Reading a minibinder interface one side chain at a time

The starting design is a 79-residue helical minibinder set against a pyridoxamine 5'-phosphate oxidase N-terminal domain-containing protein from Acidithiobacillus. All the structures and binding effects described here are computed estimates that experiments would have to confirm.

Target sequence: MMEKIEIVAAEINYLIANAQTMTLATLDSAGVPEASMAPFIHDAATHQFYTAVSGLSPHTAYLAAKKPIGIMIITDEQGAPQVLGRKRVSYTCDVHEIFRETEICHMLYEQFKAKFGGIMELLFQLPDFRLFGLDPLSGRYIAGFGGAYLLKGDSITPIGPDNLRKGPGLEQAP

Starting binder: DEEELIDEVREFIQELKREIRELARDGDVEKAERARRKLGSAIEWAIELASSPGTKDNEEILRKLKRALRKIRAKIRRR

Predicted starting complex, target first:
């Protein structure tokens, strides 16, 4: 039987593995925040995220500024039993650019093409297309109404009480 | 042929980028910026279509992108 933390780790991995895009939180040159969306690949063994973006998109310049950024991956609203209880993970990440001449760029191209199809083959042929690695520094996982967890390195730490009691809103009297 | 369509759309995007640069160089800076943003939005839209759950038809996505590119070119060339 898996321990509770191992179950949470598996849930996070499942959420990431079944997502195609992520929300980005970036800052422009004036420090004004921008929310946007980008496709991604995740390497579960290294816990590294990669995104491939067009030079025509504003968030590309913000990623190139090499300031920490945020990402979020969240379950779909459609089919969710409770929309405020959607499982979600977010990370603060450092950013580094991956240049075309590198071996890792070739490997990631194949993964992006496998995941997204011919549009990625087209995009990788454009001279202003850029590839970034995102290095998670810390994160937070919301298991719906089943609790919240801090993520740092390999550590998964619960935040607040475990609400596995029967029935919503019932509290045990002393 | 998906490969031929990819090559065709790639060349079209590069042609549009050249036309947009020429437009800006000729002094039509606002028009060039609008066209540039529309091109970026069309590419992002194609990525969004490719990211949707369910059946992926790469040729259909590329053809939709090509139609969007034609509209952008028409606006660039309109007086």
């Amino acid at each position: 039987m898996m321990e509770k933390i191992e179950i949470v780790a598996a849930e996070i991995n499942y959420l990431i593995a079944n997502a195609q895009t992520m929300t980005l939180a970036t800052l422009d040159s004036a420090g004004v925040p921008e929310a946007s969306m980008a496709p991604f690949i995740h390497d579960a063994a290294t816990h590294q995220f990669y995104t491939a973006v067009s030079g025509l998109s504003p968030h590309t310049a913000y990623l190139a500024a090499k300031k920490p950024i945020g990402i979020m991956i969240i379950t779909d609203e459609q089919g969710a039993p409770q929309v405020l209880g959607r499982k979600r993970v977010s990370y603060t990440c450092d950013v580094h650019e991956i240049f075309r001449e590198t071996e890792i760029c070739h490997m990631l191209y194949e993964q992006f093409k496998a995941k997204f199809g011919g549009i990625m083959e087209l995009l990788f042929q454009l001279p202003d297309f850029r590839l970034f690695g995102l290095d998670p520094l810390s994160g937070r996982y919301i298991a719906g109404f089943g609790g919240a967890y801090l993520l740092k390195g390999d550590s998964i730490t619960p935040i607040g009480p475990d609400n596995l009691r029967k029935g919503p809103g019932l509290e045990q009297a002393p | 042929d998906e490969e031929e369509l990819i090559d065709e759309v790639r060349e079209f995007i590069q042609e549009l980028k050249r036309e947009i640069r020429e437009l800006a160089r000729d002094g039509d800076v606002e028009k060039a910026e609008r066209a540039r943003r529309k091109l970026g939005s069309a590419i992002e839209w194609a990525i969004e279509l490719a990211s949707s759950p369910g059946t992926k038809d790469n040729e259909e996505i590329l053809r939709k992108l090509k139609r969007a590119l034609r509209k952008i070119r028409a606006k660039i060339r309109r007086r």

The binder's first helix lies along the target's Gly118, Glu121, Leu122 and Gln125, continuing to a loop that holds Leu126, Pro127 and Asp128. Its second helix runs from the target's Leu56 and Ser57, past Met37 and Pro39, to Phe116, Ile119 and Leu123. The third meets the target around Gly117 and Gly118. Each variant makes one change to the running best, which at first is this design.

Against the running best, Arg10Ile likely loses on binding by a wide margin. In the binder's first helix, Arg10 packs against the target's Leu122 and Gln125 and hydrogen-bonds to the latter. Isoleucine is shorter and cannot form that bond, which may matter, though the variant has no reliable modelled position on the target to inspect.

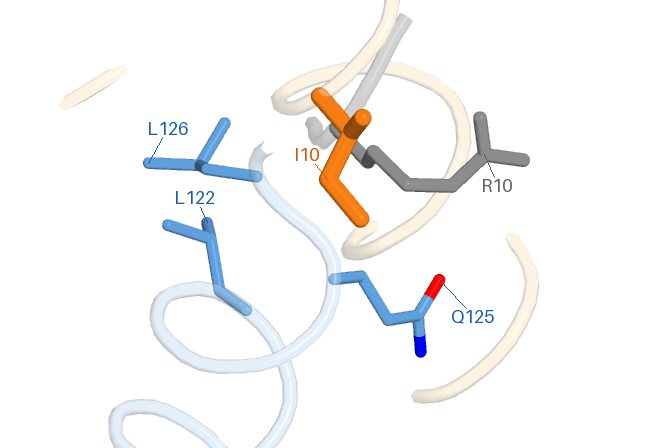
Arg10Ile near the target's Leu122, Gln125 and Leu126, with the old side chain in gray, the new one in orange and target residues in blue. Each close-up shows one of several predicted models, with close polar atoms joined by dashes; only those that persist from model to model count as bonds in the text.

Once Ile13Leu is introduced, the binder is predicted to bind far more weakly. Both side chains reach from the first helix to the target's Leu122 and Leu126, but elsewhere the binder's Ile6 loses the target's Gly118, and its Gln14 loses Pro127. Moving the side chain's branch point may shift how the helix sits, although these small differences hardly explain so large a drop.

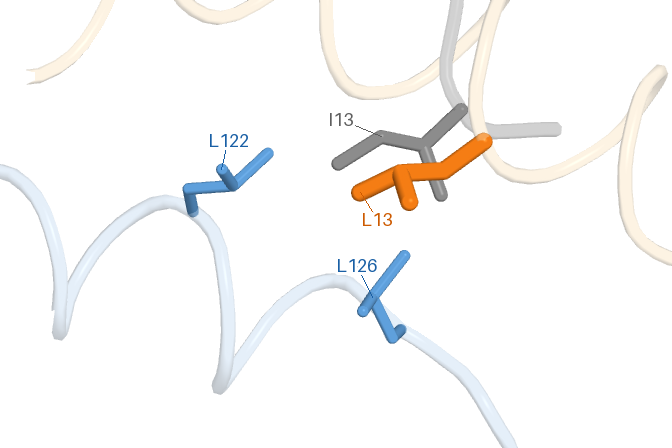
Ile13Leu beside the target's Leu122 and Leu126.

In the Lys17Arg variant, the binder's predicted hold on the target is about the same. Lys17, further along the first helix, rests on the target's Leu56 and forms a salt bridge with Asp128. Arginine keeps the charge and the bridge, and packs against Asp128 instead of Leu56, apparently an even trade.

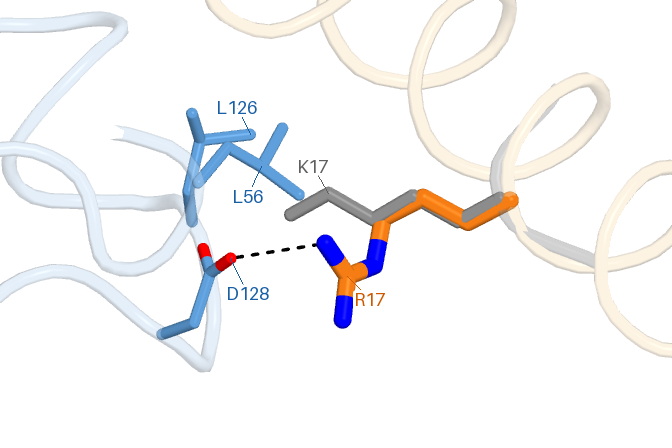
Lys17Arg with the target's Leu56, Leu126 and Asp128.

Variant Ile6Thr shows no real change in computed affinity. Near the start of the first helix, isoleucine covers the target's Gly118, Glu121 and Leu122, while the smaller, more polar threonine keeps only Leu122. The third helix adjusts, perhaps in compensation: the binder's Ile61 and Leu62 settle against the target's Ile119, and its Asn58 leaves Gly117 and moves its hydrogen bond from the backbone of Gly118 to that of Ile119.

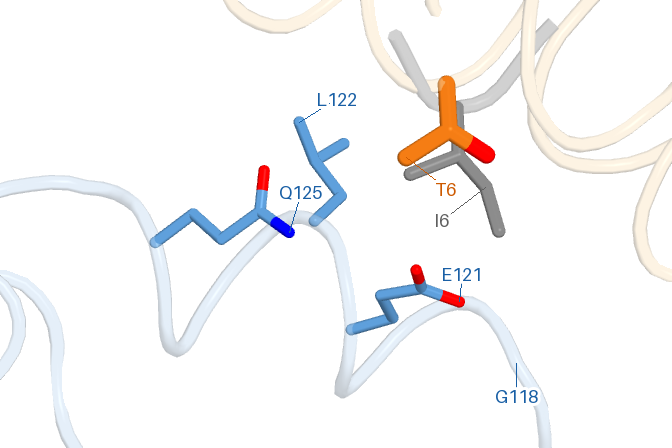
Ile6Thr with the target's Gly118, Glu121, Leu122 and Gln125.

Compared with the running best, Ile47Lys likely loses heavily on binding. Ile47 projects from the second helix onto the target's Pro39 and Leu123, both nonpolar. With lysine there, no convincing complex emerges, plausibly because burying a charge against this oily patch is costly.

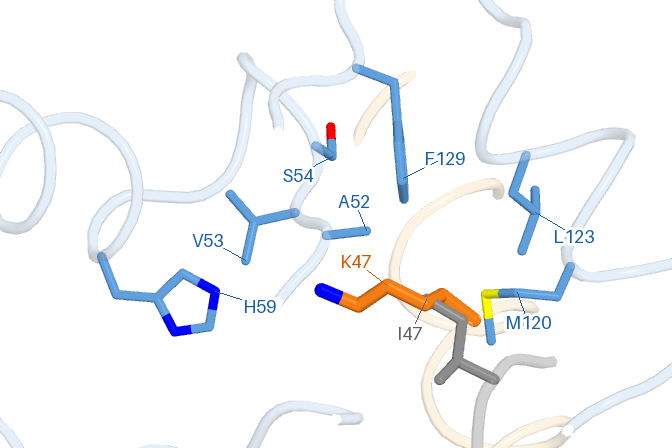
Ile47Lys among the target's Ala52, Val53, Ser54, His59, Met120, Leu123 and Phe129.

With Glu44Phe in place, the design becomes a much weaker binder in the prediction. Glu44, also in the second helix, hydrogen-bonds to the target's Ser57. Phenylalanine replaces that polar group with a bulky ring, and the binder's placement becomes uncertain. Either the lost bond or the added bulk could be responsible.

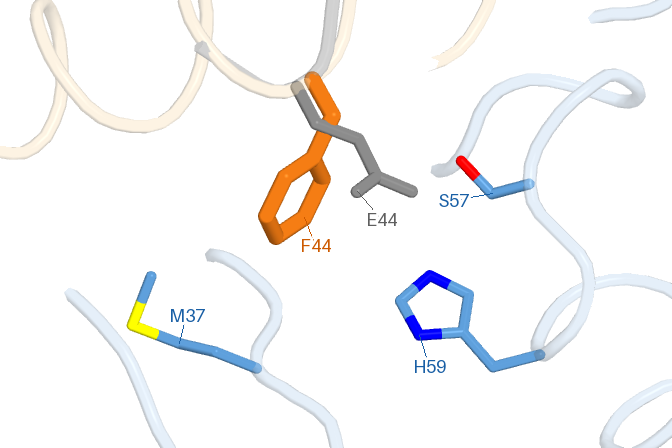
Glu44Phe near the target's Met37, Ser57 and His59.

In the Glu44Ala variant, the modelled hold is far weaker. Again the binder finds no dependable position. Alanine is too small to crowd anything, so the likelier common cause is the loss of the carboxylate and its bond to the target's Ser57.

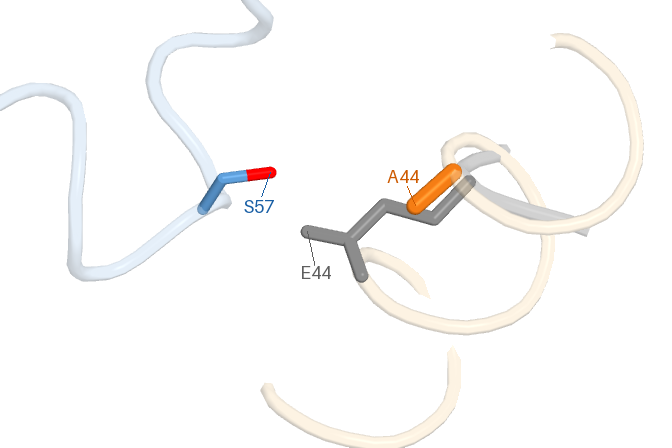
Glu44Ala opposite the target's Ser57.

Variant Lys17Val comes out roughly level in predicted affinity. The short, uncharged valine gives up both the target's Leu56 and the salt bridge to Asp128, making no lasting contact of its own, and the binder's Gln14 slips off the target's Pro127. Since lysine, arginine and valine fare alike, the bridge seems to contribute little, perhaps because water competes well for these charges.

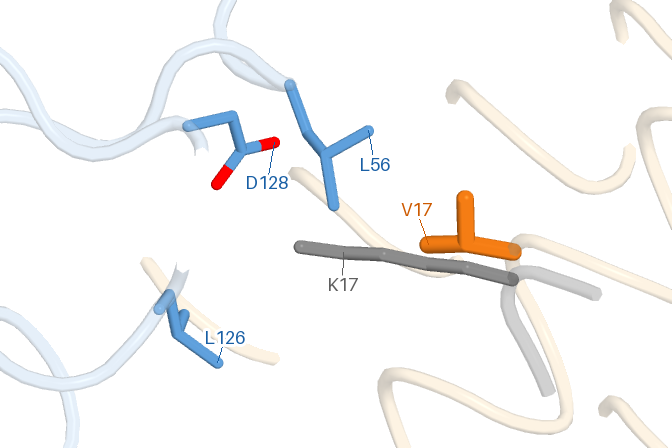
Lys17Val with the target's Leu56, Leu126 and Asp128.

Set against the running best, Leu65Met likely loses on binding. In the third helix, Leu65 only grazes the target's Ile119 and Leu122, whereas methionine packs properly against Leu122. The contacts do not explain the loss, though the flexible methionine may support the binder's own helices less well.

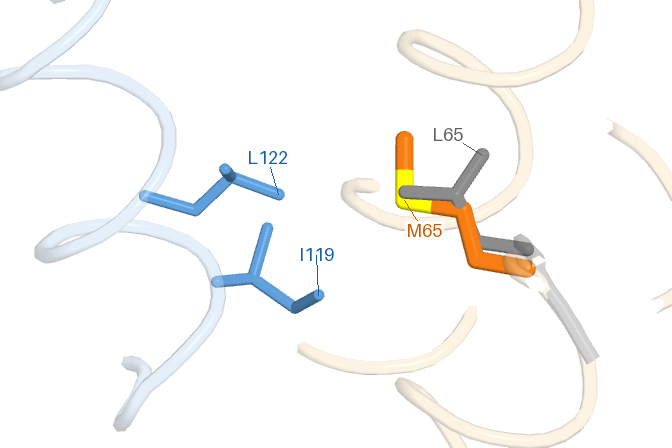
Leu65Met beside the target's Ile119 and Leu122.

Once Ile43Asn is introduced, binding is expected to be much weaker. Ile43, in the second helix, just brushes the target's Ser54, Leu56 and Leu123, yet the asparagine variant cannot be placed with confidence. A polar amide probably suits the space near those leucines poorly, so even a light contact can mark a sensitive position.

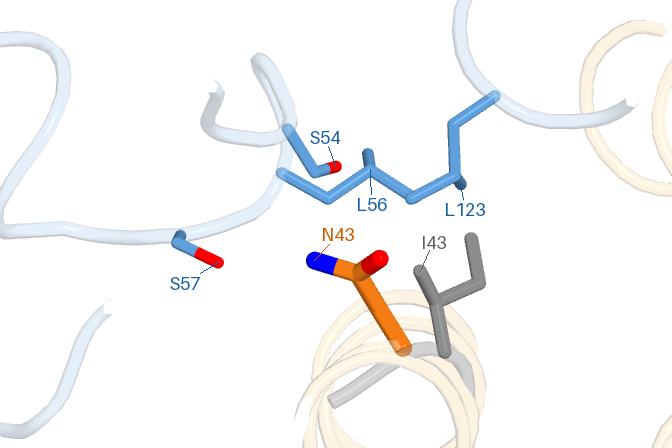
Ile43Asn, laid onto the earlier design's pose, with the target's Ser54, Leu56, Ser57 and Leu123.

In the Gly40Ile variant, the computed hold on the target falls sharply. Gly40 lies on the second helix in faint contact with the target's Leu56. Isoleucine might seem a natural partner for leucine, but it yields no trustworthy arrangement. The likely reason is space, since glycine lets a helix approach more closely than a branched side chain would.

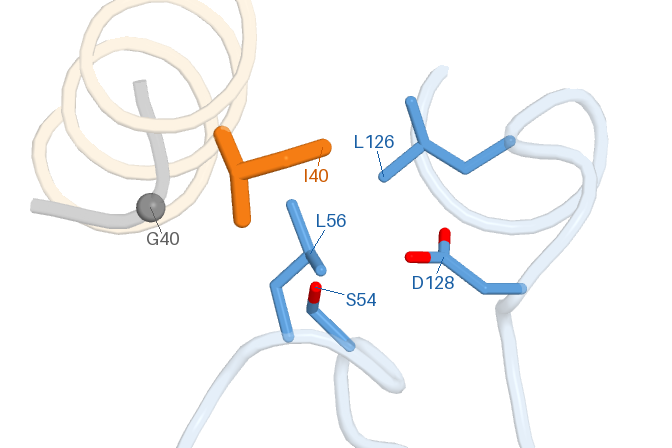
Gly40Ile near the target's Ser54, Leu56, Leu126 and Asp128.

Variant Ser51Ala brings a gain in predicted affinity. At the far end of the second helix, serine and alanine both rest on the target's Phe116. Alanine sheds a hydroxyl and favors helical structure, and either could help beside a nonpolar ring. Meanwhile the binder's Ile47 picks up the target's Met120, and its Ile6 loses Gly118. This change is carried forward into a new running best.

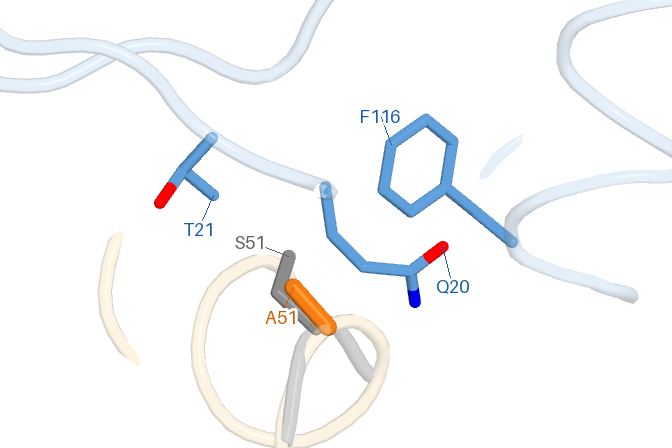
Ser51Ala with the target's Gln20, Thr21 and Phe116.

Against that running best, Asn58Thr likely wins on binding. In the third helix, Asn58 packs against the target's Gly117 and hydrogen-bonds to the backbone of Gly118. Threonine keeps the bond and packs on Gly118 itself, while the binder's Leu62 comes to rest on the target's Ile119. The shorter side chain may let this helix sit more snugly. The change joins Ser51Ala in the running best.

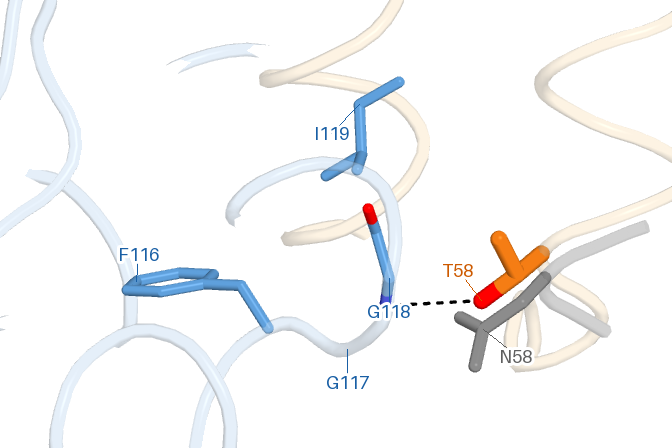
Asn58Thr with the target's Phe116, Gly117, Gly118 and Ile119.

With Thr55Arg added, the binder is predicted to be neither tighter nor weaker. Thr55 sits in the loop between the second and third helices and has no persistent contact with the target. The long arginine skims the target from Lys113 to Gly117, but such glancing contact appears to add little, and the change is not kept.

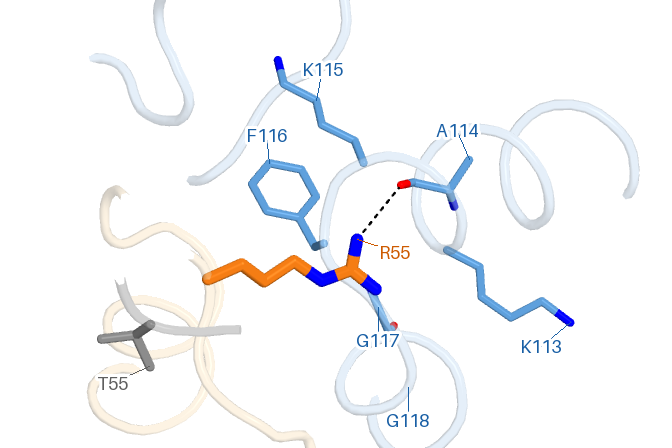
Thr55Arg alongside the target's Lys113, Ala114, Lys115, Phe116, Gly117 and Gly118.

In the Arg10Met variant, the expected hold is far weaker. Methionine preserves arginine's packing on the target's Leu122 and Gln125 and even reaches Leu126, but the hydrogen bond to Gln125 is gone. Together with Arg10Ile, this suggests that nonpolar contact cannot replace arginine's charged, hydrogen-bonding tip.

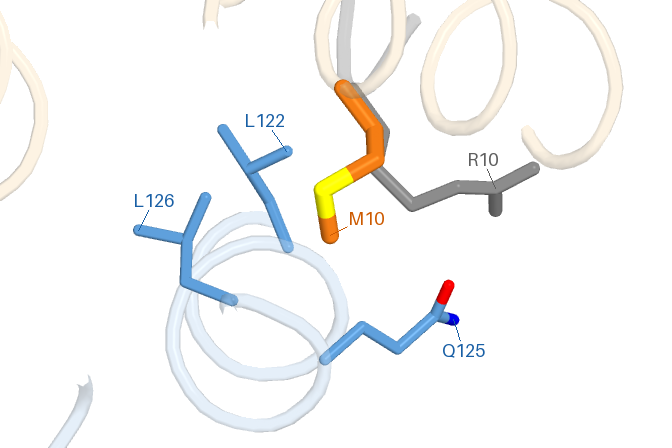
Arg10Met with the target's Leu122, Gln125 and Leu126.

The best design overall carries Ser51Ala and Asn58Thr. It is predicted to bind far better than the starting design, and its interface is modelled with confidence.

Final binder: DEEELIDEVREFIQELKREIRELARDGDVEKAERARRKLGSAIEWAIELAASPGTKDTEEILRKLKRALRKIRAKIRRR

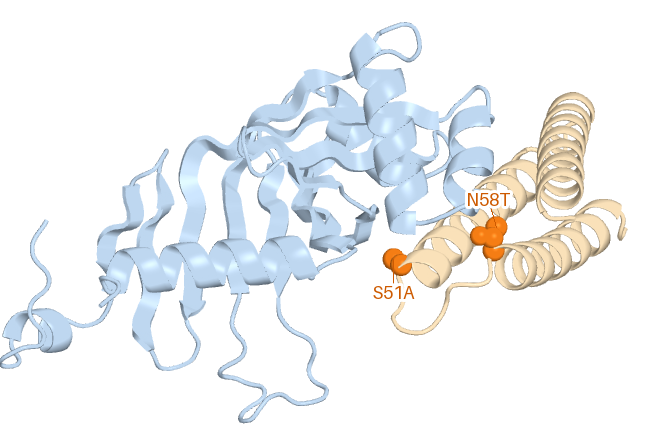
The final complex, with the target in pale blue, the binder in pale orange and the side chains changed by Ser51Ala and Asn58Thr as orange spheres.

For this target, the predictions favor close nonpolar packing supported by specific hydrogen bonds. On the binder, that means isoleucine at 13 against the target's Leu122 and Leu126, at 43 near Leu56 and Leu123, and at 47 against Pro39, with leucine preferred to methionine at 65. Small residues suit binder positions 40 and 51: glycine beside the target's Leu56 and alanine against Phe116. The polar links to preserve run from the binder's Arg10 to Gln125, Glu44 to Ser57, and Thr58 to the backbone of Gly118.

Binder positions 6, 17 and 55 tolerate the changes tried. The predictions argue against charge or polarity at 43 and 47, bulk at 40, nonpolar replacements at 10 and 44, and assuming that leucine can stand in for isoleucine at 13.